Interface replacements in a nanobody designed against a putative acyl carrier protein

The starting design was a nanobody (VHH) modelled with its framework face and CDR3 against a putative acyl carrier protein from Clostridium perfringens. Every structure and binding effect described here was predicted by computation, and none was measured.

Target sequence: MNSDIMKRVINILSNNERFKSSEVNYDLNLIKDLGFDSLDIMKFIVELEDEFNIMFEPEELEYENIINIKNLCDLINSKII

Starting design: QVQLVESGGGLVQPGGSLRLSCAASGFTLNEYDISWVRQAPGEGFEWVSSIDPDGGREDGDSAKGRFTTSRDDAKNTLYLQMSNLQPEDTGVYYCATFDELDDDTFEFSWGQGTQVTVSS

Computed backbone of the complex, before any changes:
Amino acid sequence: MNSDIMKRVINILSNNERFKSSEVNYDLNLIKDLGFDSLDIMKFIVELEDEFNIMFEPEELEYENIINIKNLCDLINSKII
Amino acid sequence: QVQLVESGGGLVQPGGSLRLSCAASGFTLNEYDISWVRQAPGEGFEWVSSIDPDGGREDGDSAKGRFTTSRDDAKNTLYLQMSNLQPEDTGVYYCATFDELDDDTFEFSWGQGTQVTVSS
């Protein structure tokens, strides 16, 4: 796991008033643990693309890849060349 | 089975207008938040606008003043009315929503997209 990617993802999530960065870890579920709705997820995806200068494909935006921070960080890592 | 089918895209000149449609089947649109997003060539996704079950709308910066999102509950269809289109609006437009599965688990649903090209 690239710790720089995880830190940057956590920083983006910390803009959400419902949690602090110390509460975020790679097993966290965006919906179940953080209460994200579909709009929250879409805005988060856009923020990730801007942060990492990457482009997600629609096929990569599967539930399991988006909802779990570990899987999301792995996906981001695969897009950074 | 849940499906979202976008249509209405095409080639227009700068300053032109288009109305995009997103026909939903397998679920009822007005029970979920649903969004328009777009992806320009060589770019990432951009959120365009959203509509909630009560008909409340939230627009991204690119949509304000030019685009209007609406929903026809009888046809189970979402619309995006675009006006004063510019070359930077070129891209593939998608509608997207979550589909509730079981025990509050959600599934993220996308349509196939419809191409909008703004060029002289």
């Amino acid at each position: 796991m690239n710790s720089d990617i995880m830190k940057r993802v956590i920083n983006i999530l910390s803009n959400n008033e419902r949690f602090k960065s110390s509460e975020v870890n790679y097993d966290l579920n965006l919906i179940k643990d953080l209460g994200f709705d579909s709009l929250d997820i879409m805005k988060f995806i856009v923020e990730l693309e801007d942060e990492f200068n990457i482009m997600f494909e629609p096929e990569e935006l599967e539930y399991e890849n988006i909802i779990n921070i570990k899987n999301l960080c792995d996906l981001i890592n695969s897009k950074i060349i | 089975q849940v499906q979202l089918v976008e249509s209405g895209g095409g080639l227009v000149q700068p300053g032109g207008s288009l109305r995009l449609s997103c026909a939903a089947s397998g679920f009822t649109l007005n029970e979920y938040d649903i969004s328009w997003v777009r992806q320009a060539p060589g770019e990432g996704f951009e959120w365009v606008s959203s509509i909630d079950p009560d008909g409340g709308r939230e627009d991204g910066d690119s949509a304000k003043g030019r685009f209007t999102t609406s929903r026809d509950d009888a046809k189970n269809t979402l619309y995006l009315q675009m006006s004063n289109l510019q070359p930077e609006d070129t891209g593939v437009y998608y509608c997207a929503t979550f589909d509730e599965l079981d025990d509050d688990t959600f599934e993220f649903s996308w349509g196939q997209g419809t191409q909008v090209t703004v060029s002289s």

Residues were numbered sequentially along each chain, not by an antibody scheme. In the binder framework, V37 and W110 rested on target M42, W47 on target L39 and K43, and F45 and Y94 around target P58. Binder Q39 and F45 formed hydrogen bonds with target F56 and E49, respectively, while CDR3 lay over target I31, S38, I41 and Y63. Each design was built on and compared with the best one so far, called the template.

(1) D33T replaced an aspartate close to the like-charged target D37, and F106D replaced a ring resting on target I31. The pair was evaluated for its effect on binding, and the prediction was favorable. Binder T33 grazed target S38, D106 lay against target Y63 despite the nearby target E64, and binder E100 gained a hydrogen bond to target Y63. Relief of repulsion at position 33 was a plausible cause, although neither replacement was tested alone. This design became the template.

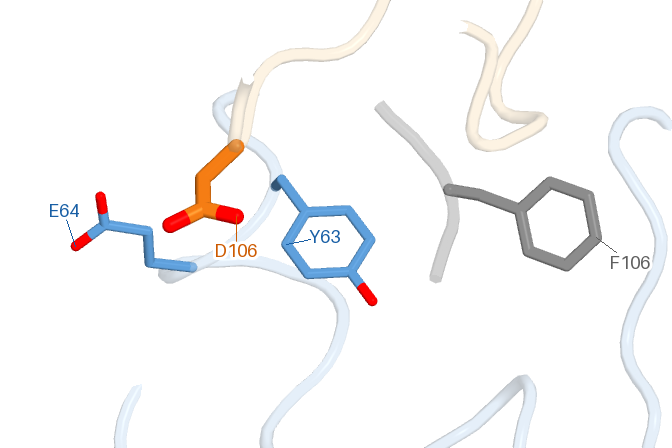
F106D near target Y63 and E64, with the earlier binder laid onto the new pose, the old side chain in gray, the new one in orange and target residues in blue. Here and below, any dashes link polar atoms that lie close in one sampled model; some don't hold up in repeat predictions, and the text doesn't count them.

(2) F98L altered a residue that contacted target S38, I41, M42 and I45, and D106I one that touched target Y63. Together they tended to leave predicted binding about the same. L98 shifted to target I31, D37 and S38, and I106 made a backbone hydrogen bond to target Y63, but binder E100 lost its contacts. Gains and losses may have cancelled, and the template was kept.

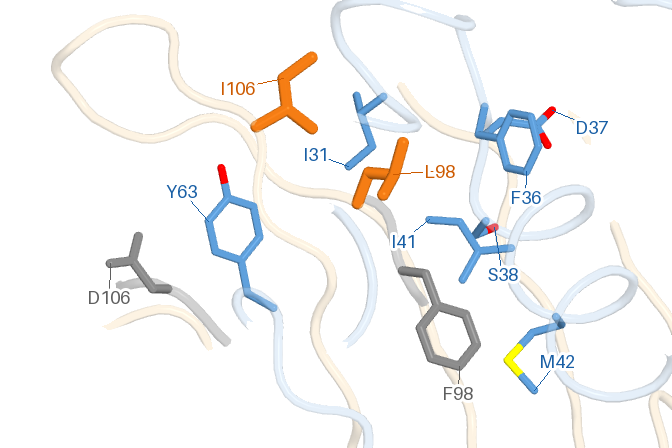
F98L and D106I with target I31, D37, S38, I41, M42 and Y63.

(3) E58W replaced the salt-bridge partner of target K43, F98L the ring on target I41 and M42, and E100V the hydrogen-bond partner of target Y63. The prediction: a worse binder. The complex could not be placed reliably, so no contacts were available to explain the loss. The replacements were discarded.

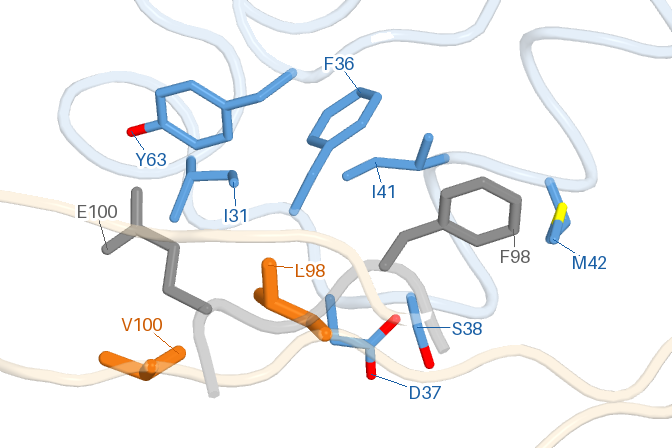
F98L and E100V with target I31, S38, I41, M42 and Y63.

(4) F98Y added a hydroxyl to the ring on target I41, M42 and I45, and D99F replaced an aspartate that only brushed target D37 and S38. When their effect on binding was computed, the call was neutral. Y98 lay against target I31, I41 and Y63, whereas F99 found no lasting partner, suggesting that its added hydrophobic surface went unused. The template stood.

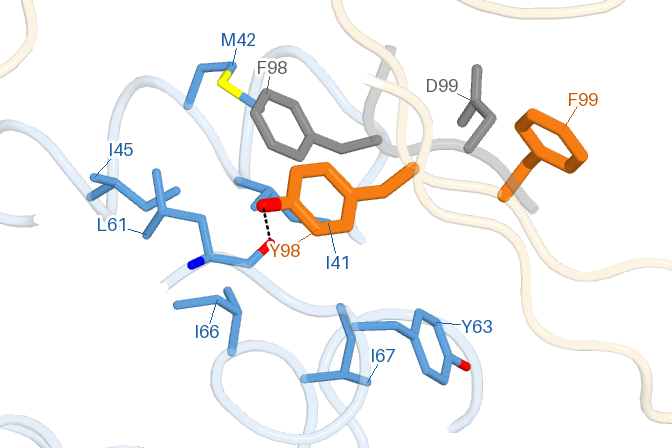
F98Y and D99F with target I41, M42, I45 and Y63.

(5) R57V, at a binder position with no stable target contact, accompanied F98V and F108L. The two rings had covered target S38, I41, M42 and I45 and target E62, Y63, I66 and I67, respectively. The set tended to leave modelled binding alone and was not retained. V98 met target I31 and D37, and L108 met target S38 and I41. Binder T33 and S35 gained hydrogen bonds to target D37 and S38, perhaps because smaller CDR3 side chains let CDR1 approach, offsetting the lost aromatic packing.

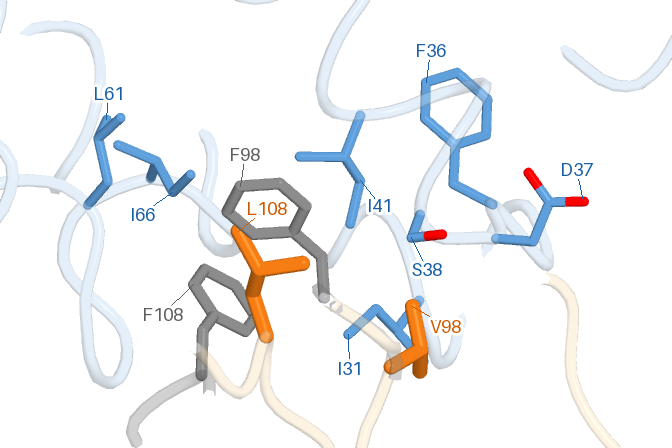
F108L and F98V with target I31, D37, S38, I41 and I66.

(6) F98H put a polar ring in place of the phenylalanine on target I41, M42 and I45, and F108L shortened the residue on target Y63 and I66. The expected result: a worse binder, which was set aside. No dependable pose emerged. Because F108L had been tolerated in design 5, a histidine poorly suited to the hydrophobic patch was the likelier cause.

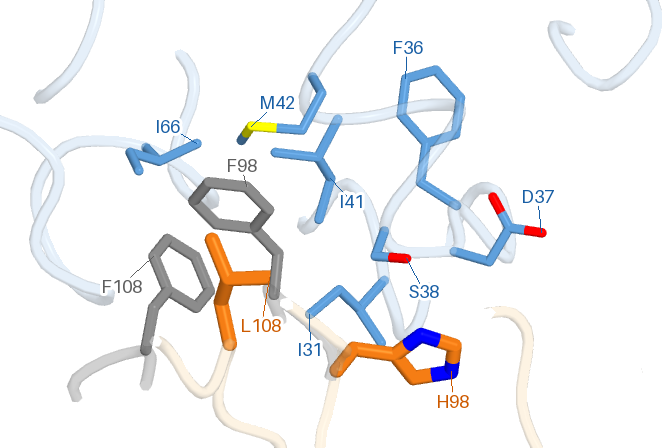
F98H and F108L with target I31, S38, I41, M42 and I66.

(7) E58T replaced the glutamate paired with target K43, and D106Y the aspartate on target Y63, while F98V and F108L again replaced the rings on target I41 and I66. The combination was evaluated, and the predicted effect on binding was neutral. T58 touched target L39, Y106 reached target I31 and K32, and the CDR1 hydrogen bonds of design 5 returned. The salt bridge appeared dispensable in this setting. The template was unchanged.

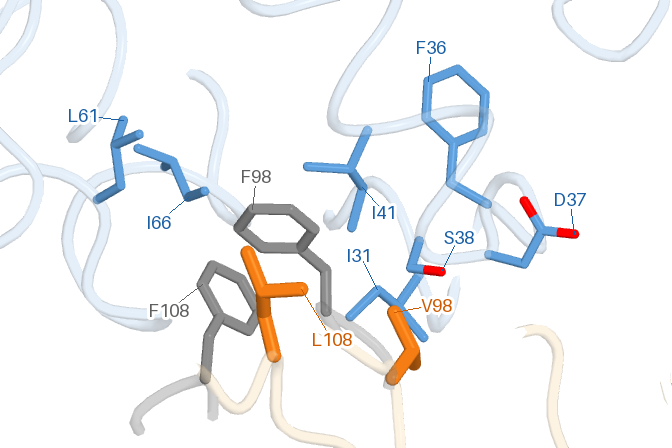
F108L and F98V with target I31, D37, S38, I41 and I66.

(8) T97K, F98P, D99R and E100D rewrote a continuous stretch of CDR3. T97 and D99 had only skimmed target S38, F98 had hydrogen-bonded to it through the backbone, and E100 had contacted target I31 and Y63. The set worsened predicted binding greatly and was dropped. With no reliable pose, the cause remained uncertain, although proline lacks an amide hydrogen and restricts the backbone, so it may have distorted the loop.

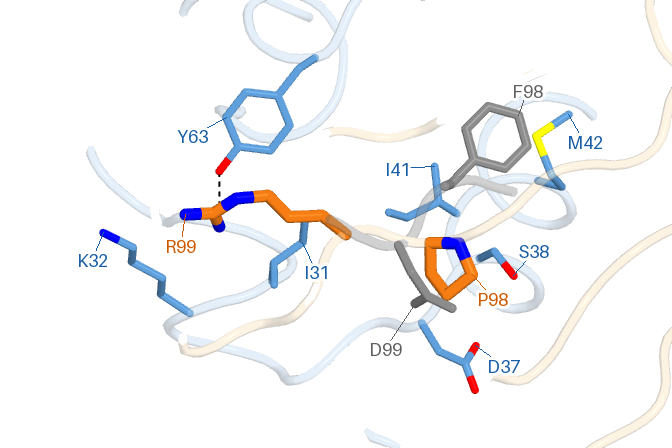
F98P and D99R with target I31, D37, S38, I41 and Y63.

(9) D99R reversed a charge at the edge of target D37 and S38, and F108T removed the ring on target E62, Y63, I66 and I67. The prediction: essentially no change in binding. Both new residues made only glancing contacts, but binder F98 reached target I66, and binder W110 gained contact with target M42 and a hydrogen bond to the target L61 backbone. These neighbors may have compensated for the missing ring. The template was kept.

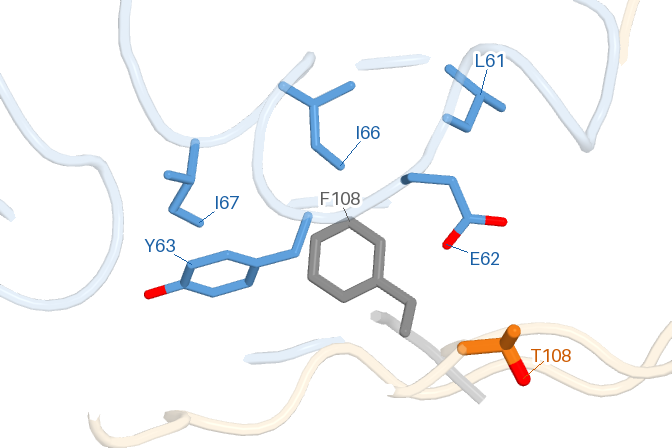
F108T with target L61, E62, Y63, I66 and I67.

(10) D99G and D106N removed acidic side chains near target D37 and E64, respectively, and F108L trimmed the residue spanning target E62, Y63, I66 and I67. They tended to leave computed binding where it was and were not adopted. G99 had no persistent contact, N106 stayed on target Y63, and L108 moved to target L61 and E62. Any relief of repulsion may have been offset as binder E100 disengaged from target I31 and Y63.

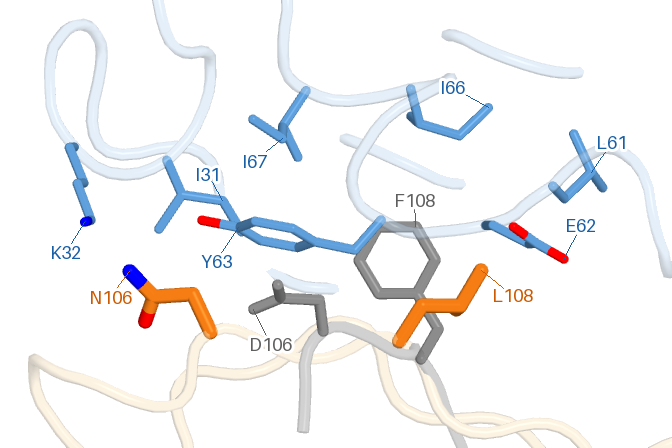
F108L and D106N with target L61, E62, Y63, I66 and I67.

(11) F98Y changed the ring on target S38, I41, M42 and I45, and E100H the glutamate hydrogen-bonded to target Y63. The modelled outcome: no appreciable change in binding. Y98 preserved the phenylalanine's contacts and added a hydrogen bond to the target L61 backbone, while H100 touched target Y63 without bonding to it. One polar contact seemed to have been traded for another, and the template stood.

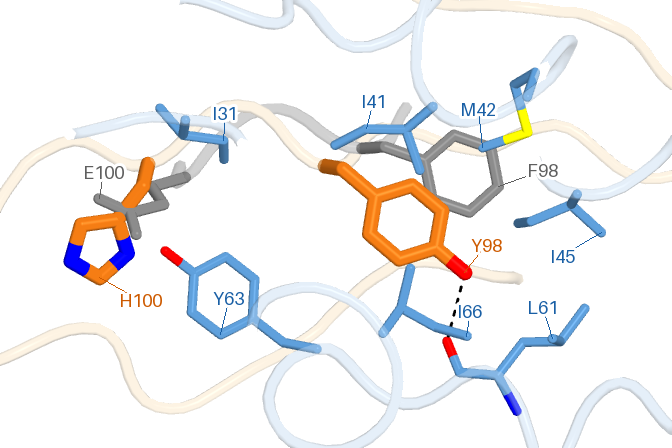
F98Y and E100H with target I41, M42, I45, L61 and Y63.

(12) E31K and D99H replaced acidic binder residues with little or no target contact, while F98V and F108L replaced the rings on target I41 and I66. Their effect on binding was computed, and the call was favorable. V98 met target I31 and D37, L108 met target I66, and binder T33 and S35 again hydrogen-bonded to target D37 and S38. Designs 5 and 7 had formed those bonds without benefit, and neither K31 nor H99 held a steady contact, so contacts did not explain the gain. A less negative binder may have suited this acidic target, although removing D99 had not sufficed earlier. This design became the template.

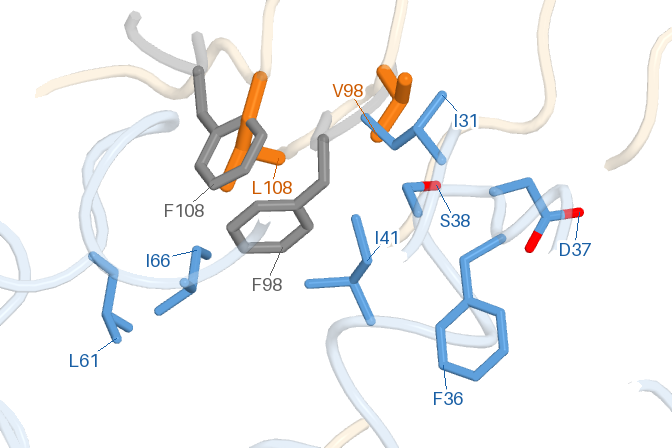
F98V and F108L with target I31, D37, S38, I41 and I66.

(13) I34S and E107G changed residues that lightly touched target S38 and Y63, respectively. The pair tended to improve predicted binding. Both new residues remained marginal, but binder S35 and V98 now pressed against target S38, and binder L108 against target Y63. The benefit was probably indirect, arising from loops that settled more closely. Both replacements were carried forward.

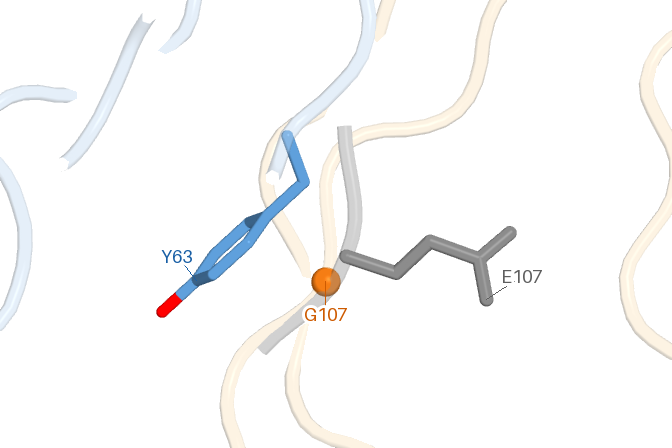
E107G with target Y63.

(14) T28S and H99K altered binder positions without stable contacts, D106F replaced an aspartate now resting on target I31, and G107E a glycine grazing target Y63. The prediction: a much worse binder. F106 covered target I31 and Y63, but binder L108 left target Y63, and binder S35 lost both its packing against target S38 and a hydrogen bond to the target L39 backbone. The bulkier CDR3 may have disturbed the fit, although no single replacement could be blamed. All were discarded.

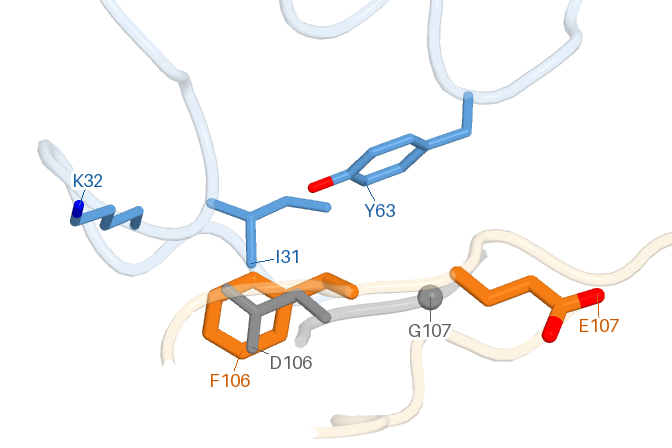
D106F and G107E with target I31, K32 and Y63.

(15) S35T added a methyl group to a residue hydrogen-bonded to target S38 and the target L39 backbone. E58S removed the salt bridge to target K43, and G107N replaced the glycine near target Y63. The set was evaluated, and the predicted effect on binding was favorable. T35 kept both hydrogen bonds and also reached target M42, whereas S58 and N107 made only faint contacts. The added methyl packing was the most visible explanation, though it was not isolated. This design became the template.

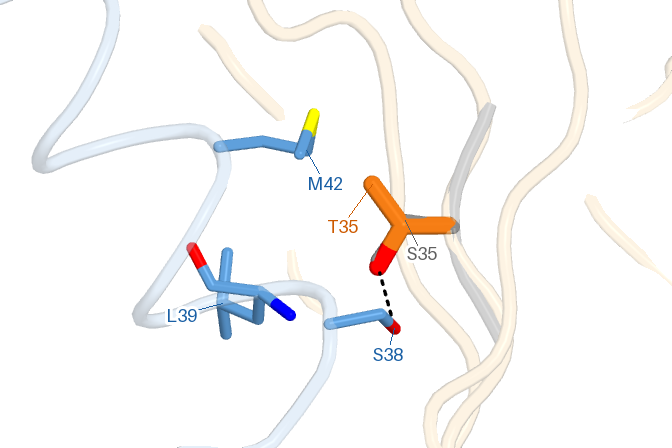
S35T with target S38, L39 and M42.

(16) T35A shortened the threonine engaging target S38, L39 and M42, and T97D introduced a charge at a position skimming target S38. The pair tended to worsen predicted binding and was not retained. A35 still touched target S38 but had lost both hydrogen bonds and the contact with target M42, while D97 remained peripheral. Those losses probably mattered, although an added negative charge facing an acidic target may also have contributed.

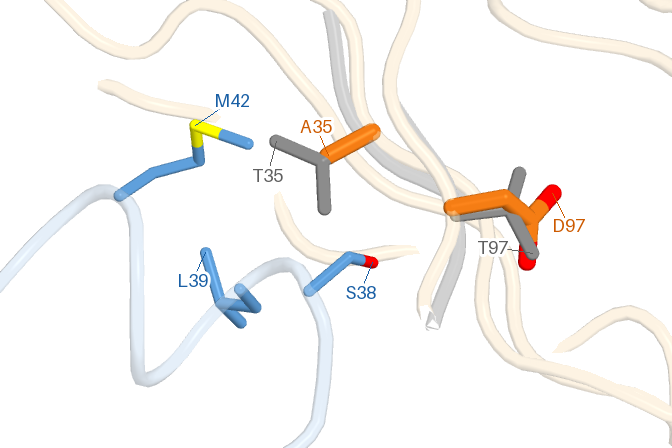
T35A and T97D with target S38, L39 and M42.

Design 15 was the best overall and was predicted to bind far better than the starting design, with moderate confidence in its modelled interface. Relative to the start, it carried E31K, D33T, I34S, S35T, E58S, F98V, D99H, F106D, E107N and F108L.

Final design: QVQLVESGGGLVQPGGSLRLSCAASGFTLNKYTSTWVRQAPGEGFEWVSSIDPDGGRSDGDSAKGRFTTSRDDAKNTLYLQMSNLQPEDTGVYYCATVHELDDDTDNLSWGQGTQVTVSS

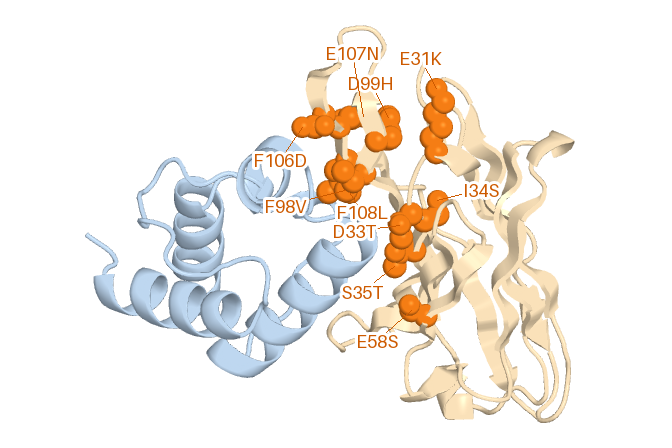
The final complex, with the target in pale blue, the binder in pale orange and side chains differing from the start as orange spheres.

The predictions favored a hydrophobic binder face bordered by small hydrogen-bonding residues. Framework V37, F45, W47, Y94 and W110 covered target L39, M42, P58 and L61, and binder Q39 bonded to the target F56 backbone, although these positions were never varied. In CDR1, the favored side chains were threonines at 33 and 35, which hydrogen-bonded to target D37, S38 and L39, with T35 also touching target M42. In CDR3, the best design used compact aliphatic residues, V98 on target I31, D37 and S38 and L108 on target Y63 and I66, a pair that accompanied a gain only alongside certain other replacements. The salt bridge from binder position 58 was not required. Because replacements always came in groups, the warnings were tentative: the predictions disfavored designs with an acid at binder 33 or 97, histidine or proline at 98, phenylalanine and glutamate restored together at 106 and 107, or no hydroxyl at 35.